Researcher: The target is an Actinomyces dinitrogenase iron-molybdenum cofactor biosynthesis protein: MSDSFTEPMIGPVSTVLIPVTTDGQVEPRFGRAPRVAVVNVSDGVITRWQEYPVGWDVAHDAGTEGSHHARIVRFLNEHRVDTIIAEHMGAGMRRVVGRMGILLLPTPGGNARAAVATALAVAAAGDAGADPR

The starting design is a 93-residue minibinder: MTPDERKVDEYLLAIVEESKQGHVRTASYLLLFIFDEFPKADTAFDLLIKSLKRHVKKMPKDVKEKLIDIFYNQLSSINKEKAQELINIAKNN

Modelled complex:
Amino acid sequence: MSDSFTEPMIGPVSTVLIPVTTDGQVEPRFGRAPRVAVVNVSDGVITRWQEYPVGWDVAHDAGTEGSHHARIVRFLNEHRVDTIIAEHMGAGMRRVVGRMGILLLPTPGGNARAAVATALAVAAAGDAGADPR
Amino acid sequence: MTPDERKVDEYLLAIVEESKQGHVRTASYLLLFIFDEFPKADTAFDLLIKSLKRHVKKMPKDVKEKLIDIFYNQLSSINKEKAQELINIAKNN
């Protein structure tokens, strides 16, 4: 069987979401993020970095599980997110995100801008190797 | 109401609310969380059918029409007969 060359990578035009802390670090728990960054990428370059105080940490405790997940899924749809960079995500959310066609990329955490830069660098290296034509 | 029944009610009511607001894609994806909550799809179906029967008569017609599409598109591949049962409940009430 020929090896797959469709490795999960940020596309040339993509909308990336990354959960962040108030001091610019990756928030370890996706569904409990106080803030998220919605990052527009074009040809390996960040063209926009917009943070939203989504308050998913507070909303998690204030409502029902259904209303909490509705808030998250609605945000993903409204911003046309196609890629998520996250440290952790619960199994149910991972499954739904996958069904939405959203690419999930792991990060070990740390500075959020660095995490996005690393994902872009990985994509650039993989693209060079995956398309030798 | 059991805790499982309450949880499925919470998801169904969120699906209804998103549908009222025109967020059909969001409503569609919310349905999948119900099926992830339980190891057996049949359990999720039984709880969802029970929850739908509890709430369907209070739902606006346009919401019920959206639910029919959502059930058909998301659940037919899991269990066609149970998906049709949900569709029939929404159509006939």

Where do they meet?

Modeller: The binder's first two helices lie against a mostly helical site, spanning target residues Thr64 to Glu78 and Gly92 to Met100. Every structure and binding effect here comes from a computational prediction, with nothing measured.

Researcher: If we change binder Glu10 to Lys, does it hold the target any differently?

Modeller: Yes, it is predicted to hold far worse. Glu10, in helix 1, rests against target Thr64. The lysine variant has no reliable placement, so contacts cannot show why reversing the charge hurts. The starting design remains our template, the best so far.

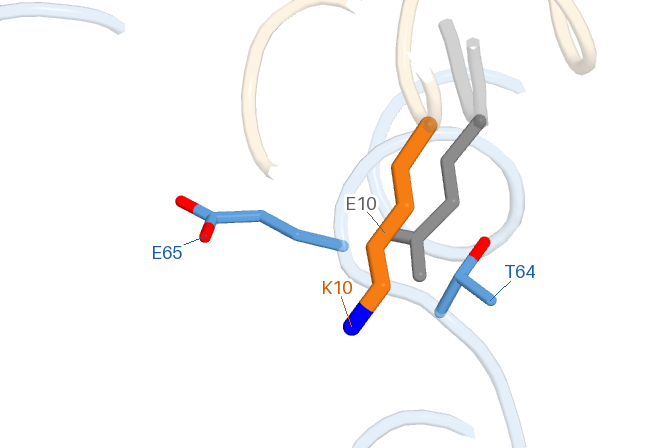
Binder Glu10 to Lys near target Thr64 and Glu65, with the old side chain gray, the new one orange and target residues blue. Throughout, dashed lines are the polar contacts of just the one model drawn; a bond that most other predictions lack is treated as absent in the text.

Researcher: Is Asp36 to Ala something I'd regret ordering?

Modeller: No, predicted binding improves. Asp36, in helix 2, touches target Gly92, hydrogen-bonds to its backbone and forms a salt bridge with target Arg95. Alanine instead sits against Arg95 and makes a backbone hydrogen bond to it, while binder Lys7 gains packing against target Glu65. Perhaps stripping water from the aspartate costs more than its bonds repay. Ala36 joins the template.

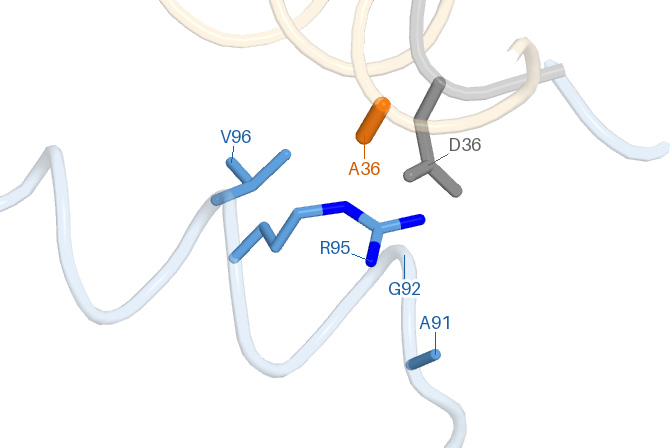
Binder Asp36 to Ala, with target Gly92, Arg95 and Val96.

Researcher: With Glu10 to Tyr, would the binder hold more firmly?

Modeller: No, far less firmly in the prediction. Tyrosine still meets target Thr64, but binder Lys7 loses its packing against target Glu65. Simply touching Thr64 seems insufficient, and Glu10 stays.

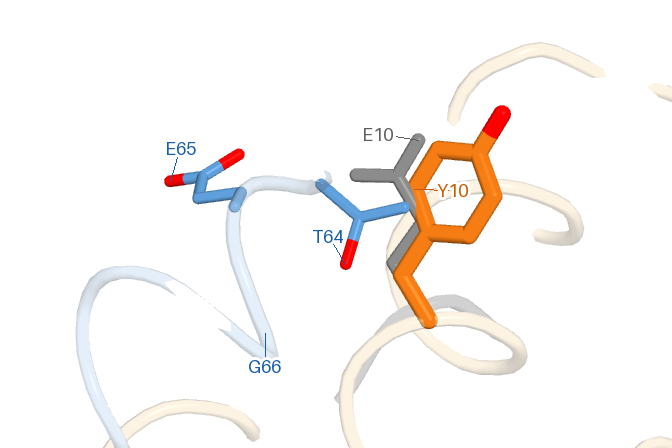
Binder Glu10 to Tyr, with target Thr64, Glu65 and Gly66.

Researcher: Does swapping in Tyr29 to Val and Leu31 to Val change the hold?

Modeller: Yes, it is predicted to hold better. Both are in helix 2. Val29 keeps tyrosine's contacts with target Val73 and Met100, position 31 has no lasting target contact either way, and binder Phe33 loses touch with target Gly92. A compact hydrophobic residue may suit the Val73 and Met100 patch, but neither edit is isolated. Both enter the template.

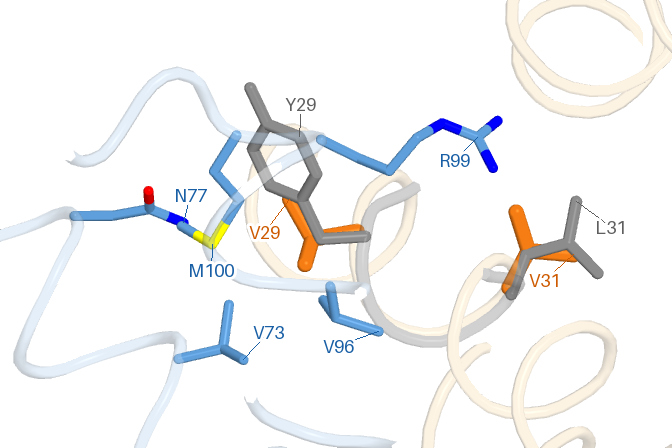
Binder Tyr29 to Val and Leu31 to Val, with target Val73, Val96 and Met100.

Researcher: Would I regret ordering Leu30 to Trp?

Modeller: Probably; predicted binding gets far worse. Leu30, in helix 2, fits against target His69 and Ala70. The variant cannot be placed with confidence, plausibly because tryptophan's double ring is too large for that space. Leu30 stays.

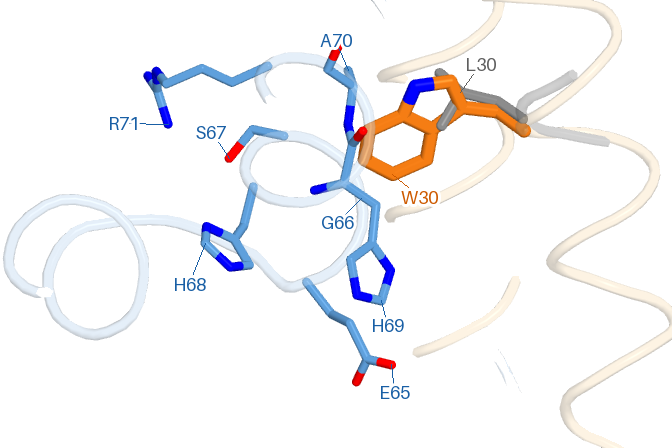
Binder Leu30 to Trp laid onto the earlier design's pose, with target Gly66, His69 and Ala70.

Researcher: Would Thr26 to Val give a firmer hold?

Modeller: No, the modelled hold is about as firm as before. This helix 2 position keeps its packing against target Ala70, Val73 and Arg74, but without the hydroxyl it loses the hydrogen bond to target Asn77. Binder His23 also leaves Arg74. The two side chains have similar shapes, which may matter more than that bond. The template keeps Thr26.

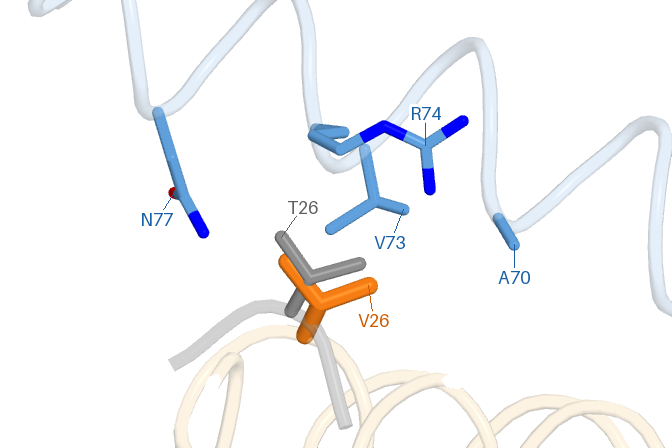
Binder Thr26 to Val, with target Ala70, Val73, Arg74 and Asn77.

Researcher: If we swap in Glu10 to Arg, is the hold any different?

Modeller: Yes, it is predicted to be far weaker. Arginine still touches target Thr64, but binder Tyr11 loses its packing against target His69, and binder Thr26 its hydrogen bond to target Asn77. Binder Arg25 also comes near the similarly charged target Arg80. The charge reversal may shift how the whole binder sits, and it is not kept.

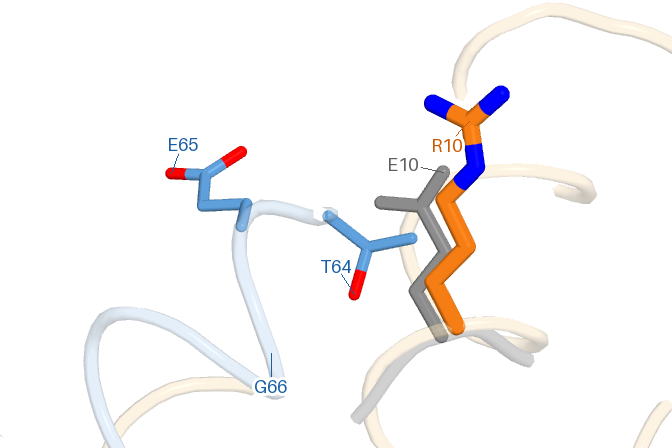
Binder Glu10 to Arg, with target Thr64, Glu65 and Gly66.

Researcher: Is Leu32 to Tyr an order I'd regret?

Modeller: Probably; computed binding gets worse. Leu32, in helix 2, touches target Val96 and Arg99, whereas tyrosine meets only Arg99. Losing the hydrophobic contact with Val96 is a likely cause, and leucine stays.

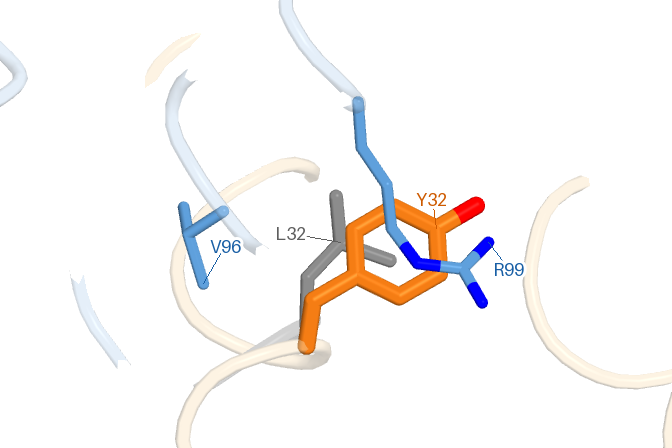
Binder Leu32 to Tyr, with target Val96 and Arg99.

Researcher: Would His23 to Trp together with Val29 to Tyr hold more firmly?

Modeller: No, far less firmly, by prediction. Loop position 23 still touches target Arg74, and position 29 still meets target Val73 and Met100. However, binder Tyr11 loses its hydrogen bond to target Glu65, and binder Arg25 leaves target Asn77. Added bulk may disturb the fit, though either edit could be responsible. Neither is kept.

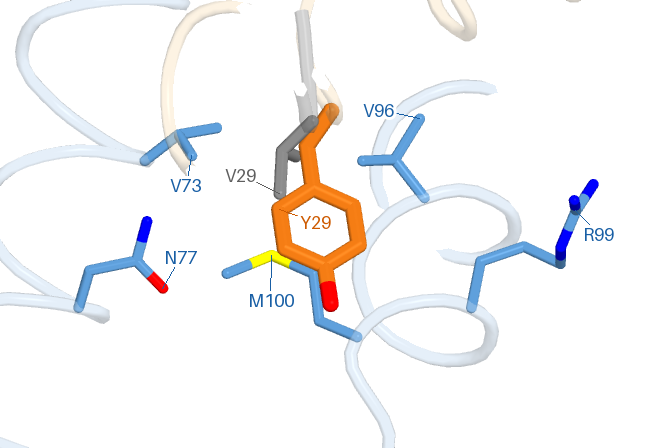
Binder Val29 to Tyr, with target Val73, Asn77 and Met100.

Researcher: Does Phe33 to His alter the hold?

Modeller: Yes, the predicted hold drops sharply. Phe33, in helix 2, nestles among target His69, Val73, Met93 and Val96. Histidine yields no dependable bound structure, probably because a smaller, polar ring suits this largely hydrophobic patch poorly. Phe33 stays.

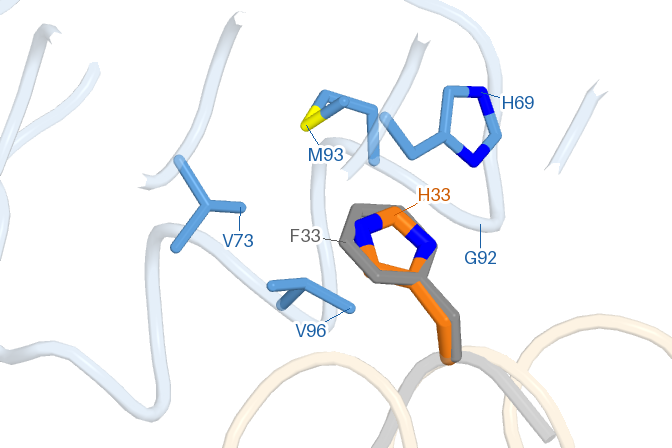
Binder Phe33 to His, with target His69, Val73, Met93 and Val96.

Researcher: Would I regret Phe33 to Leu, binding-wise?

Modeller: Probably; predicted binding is far worse, again with no trustworthy placement. Leucine is hydrophobic, so that property alone seems insufficient. The patch appears to need phenylalanine's broad, nonpolar ring, which the template retains.

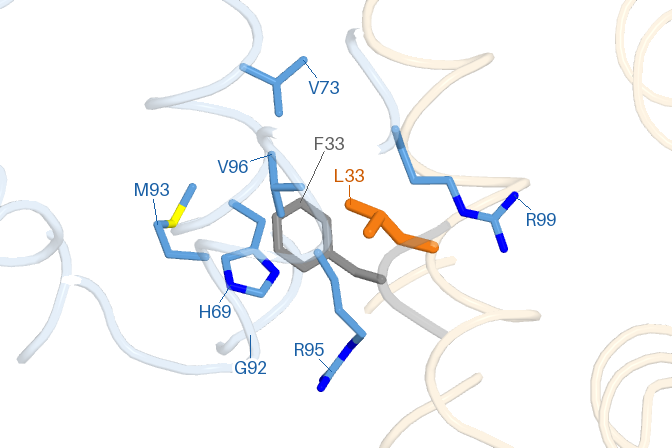
Binder Phe33 to Leu, with target His69, Val73, Met93 and Val96.

Researcher: With Lys7 to His and Glu10 to Arg, would the hold be firmer?

Modeller: No, it is expected to be far weaker. Lys7, in helix 1, forms a salt bridge with target Glu65, which histidine only grazes. Arg10 still meets target Thr64, but binder Tyr11 loses its hydrogen bond to Glu65, and binder Ala36 its contact with target Gly92. Arg10 does badly alone, so the cost of His7 is unclear. The template is unchanged.

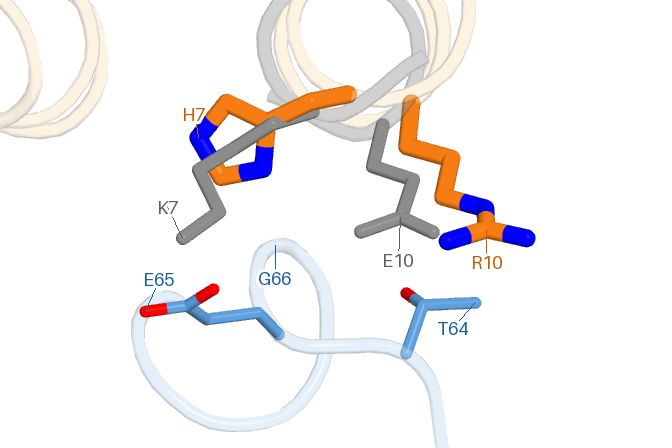
Binder Lys7 to His and Glu10 to Arg, with target Thr64, Glu65 and Gly66.

Researcher: If we swap in Leu30 to Ile and Phe33 to Ile, does the hold change?

Modeller: Yes, the computed hold is far poorer, and the binder's position becomes uncertain. The original pair covers target His69, Ala70, Val73, Met93 and Val96. Isoleucine branches close to the backbone and has no ring, so it may fit poorly at either position. Neither edit carries forward.

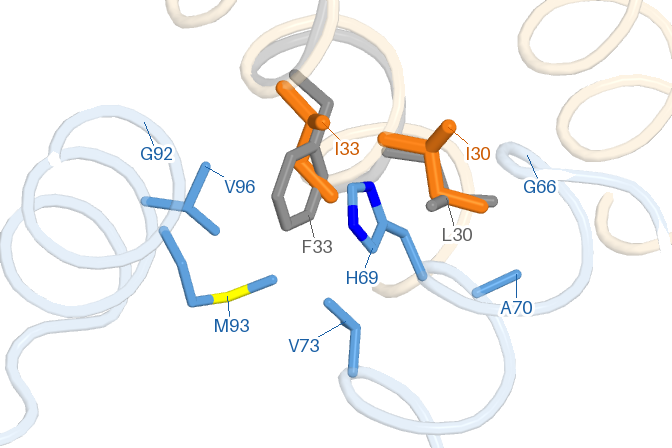
Binder Leu30 to Ile and Phe33 to Ile, with target His69, Ala70, Val73, Met93 and Val96.

Researcher: Is Leu32 to Ala with Ala36 to Leu something I'd regret ordering?

Modeller: Probably; modelled binding gets far worse, with no convincing bound arrangement. In the template, Leu32 covers target Val96 and Arg99, while Ala36 lies against target Gly92 and makes a backbone hydrogen bond to target Arg95. The pair may open a gap at one spot and crowd the other. Both are dropped.

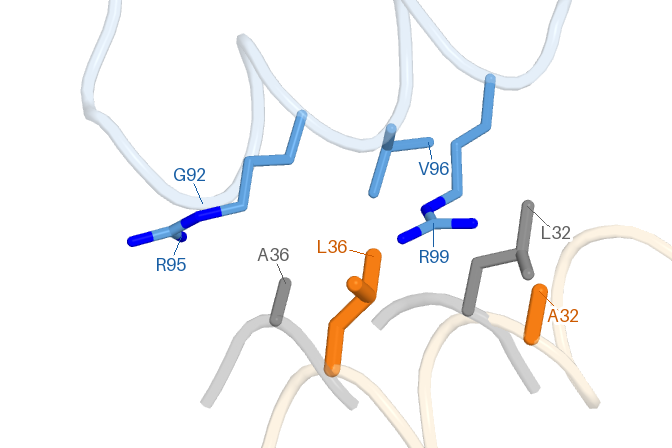
Binder Leu32 to Ala and Ala36 to Leu, with target Gly92, Arg95, Val96 and Arg99.

Researcher: Would Ile15 to Met make the binder hold more firmly?

Modeller: Yes, more firmly in the prediction. Neither residue at this helix 1 position makes a persistent target contact. Elsewhere, binder Glu10 gains a hydrogen bond to the backbone of target Glu65, and binder Ala36 loses touch with target Gly92. The effect seems indirect, perhaps through how helix 1 settles. Met15 joins the template.

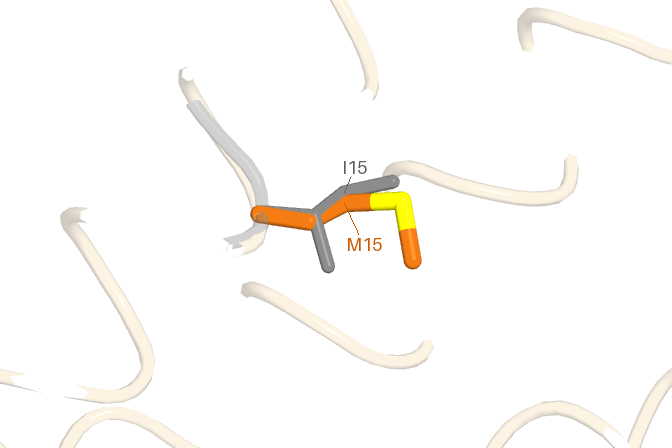
Binder Ile15 to Met, with no target residue close enough to be drawn.

Researcher: Do Leu30 to Gly and Gln74 to Met change the hold?

Modeller: Yes, it is predicted to weaken greatly. Glycine gives up leucine's contacts with target His69 and Ala70. Binder Gln74, in helix 4, only brushes target Arg99, and methionine makes no regular contact. Binder Glu10 also ends up near the negative charge of target Glu65. Lost packing and glycine's tendency to loosen helices are plausible causes, but the edits are not separated. Neither is kept.

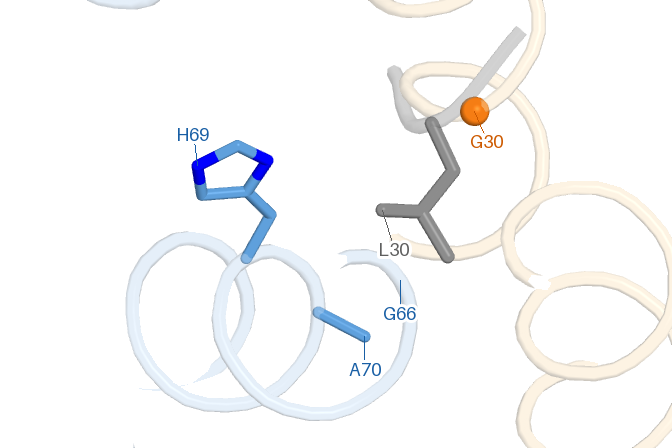
Binder Leu30 to Gly, with target Gly66, His69 and Ala70.

Researcher: Would I regret ordering Tyr11 to Lys with Thr26 to Trp?

Modeller: Probably; expected binding is far worse, and no reliable complex emerges. Tyr11, in helix 1, lies across target Glu65, Gly66 and His69, hydrogen-bonding to Glu65 and His69. Thr26 fits among target Ala70, Val73, Arg74 and Asn77. Losing the ring, crowding position 26, or both could explain it. The template stands.

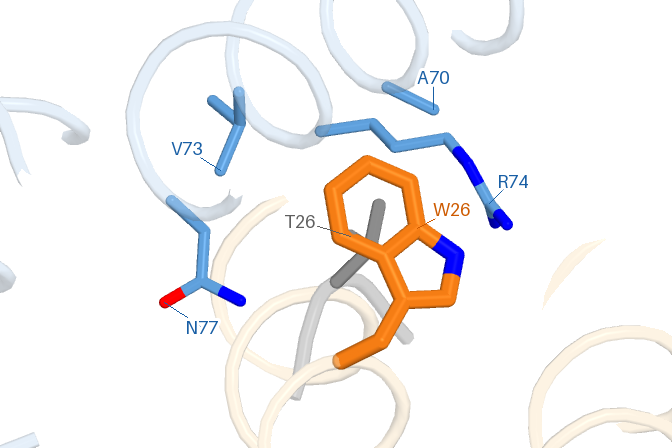
Binder Thr26 to Trp, with target Ala70, Val73, Arg74 and Asn77.

Researcher: With Arg25 to Lys and Leu30 to Met, would it hold more firmly?

Modeller: No, it is predicted to hold about as firmly as before. Lys25, in helix 2, keeps the contact with target Asn77. Met30 retains target His69 and Ala70 and adds Val73, while binder Lys7 loses packing against target Glu65. Flexible methionine seems able to fill leucine's space, but the template does not change.

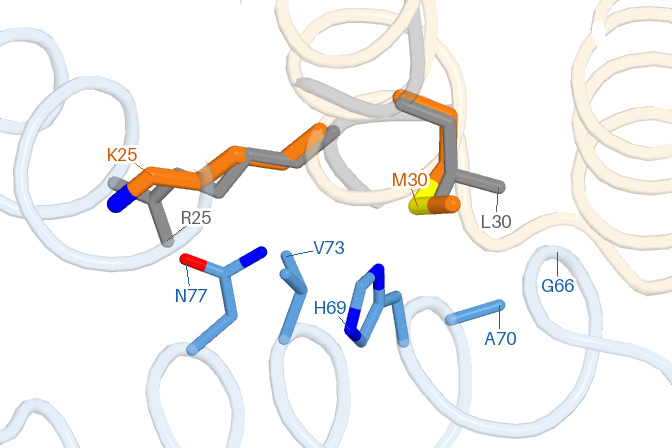
Binder Arg25 to Lys and Leu30 to Met, with target His69, Ala70, Val73 and Asn77.

Researcher: Which design ranks best overall?

Modeller: The one carrying Ile15 to Met, Tyr29 to Val, Leu31 to Val and Asp36 to Ala. Its predicted binding is far better than the start's, and its interface is modelled with confidence.

Its sequence is: MTPDERKVDEYLLAMVEESKQGHVRTASVLVLFIFAEFPKADTAFDLLIKSLKRHVKKMPKDVKEKLIDIFYNQLSSINKEKAQELINIAKNN

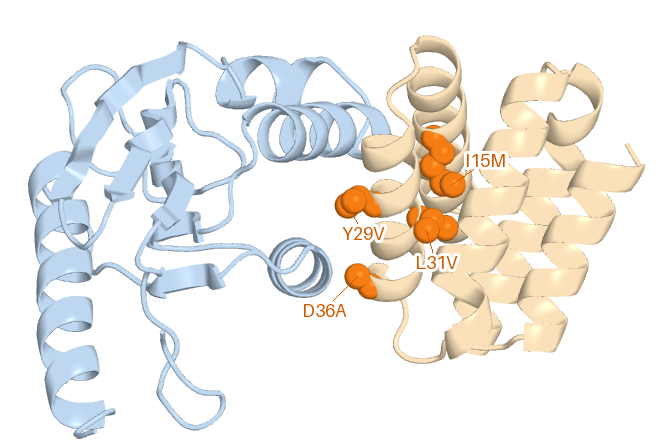
The final complex, with the target pale blue, the binder pale orange and side chains that differ from the start as orange spheres.

Researcher: What does this target want from a binder?

Modeller: The predictions favor a closely fitted hydrophobic face on helix 2. That means Phe33 against target His69, Val73, Met93 and Val96, leucine or perhaps methionine at binder position 30, and Leu32 against target Val96 and Arg99. Around these they favor compact binder residues: threonine or valine at 26, alanine at 36 and possibly valine at 29.

On helix 1, they favor Glu10 beside target Thr64 and the Glu65 backbone, with Met15 helping indirectly. Binder Lys7 and Tyr11 engage target Glu65 and look worth keeping, though neither is edited alone. The predictions argue against lysine, arginine or tyrosine at 10, tryptophan and probably glycine at 30, tyrosine at 32, and smaller or more polar replacements for Phe33.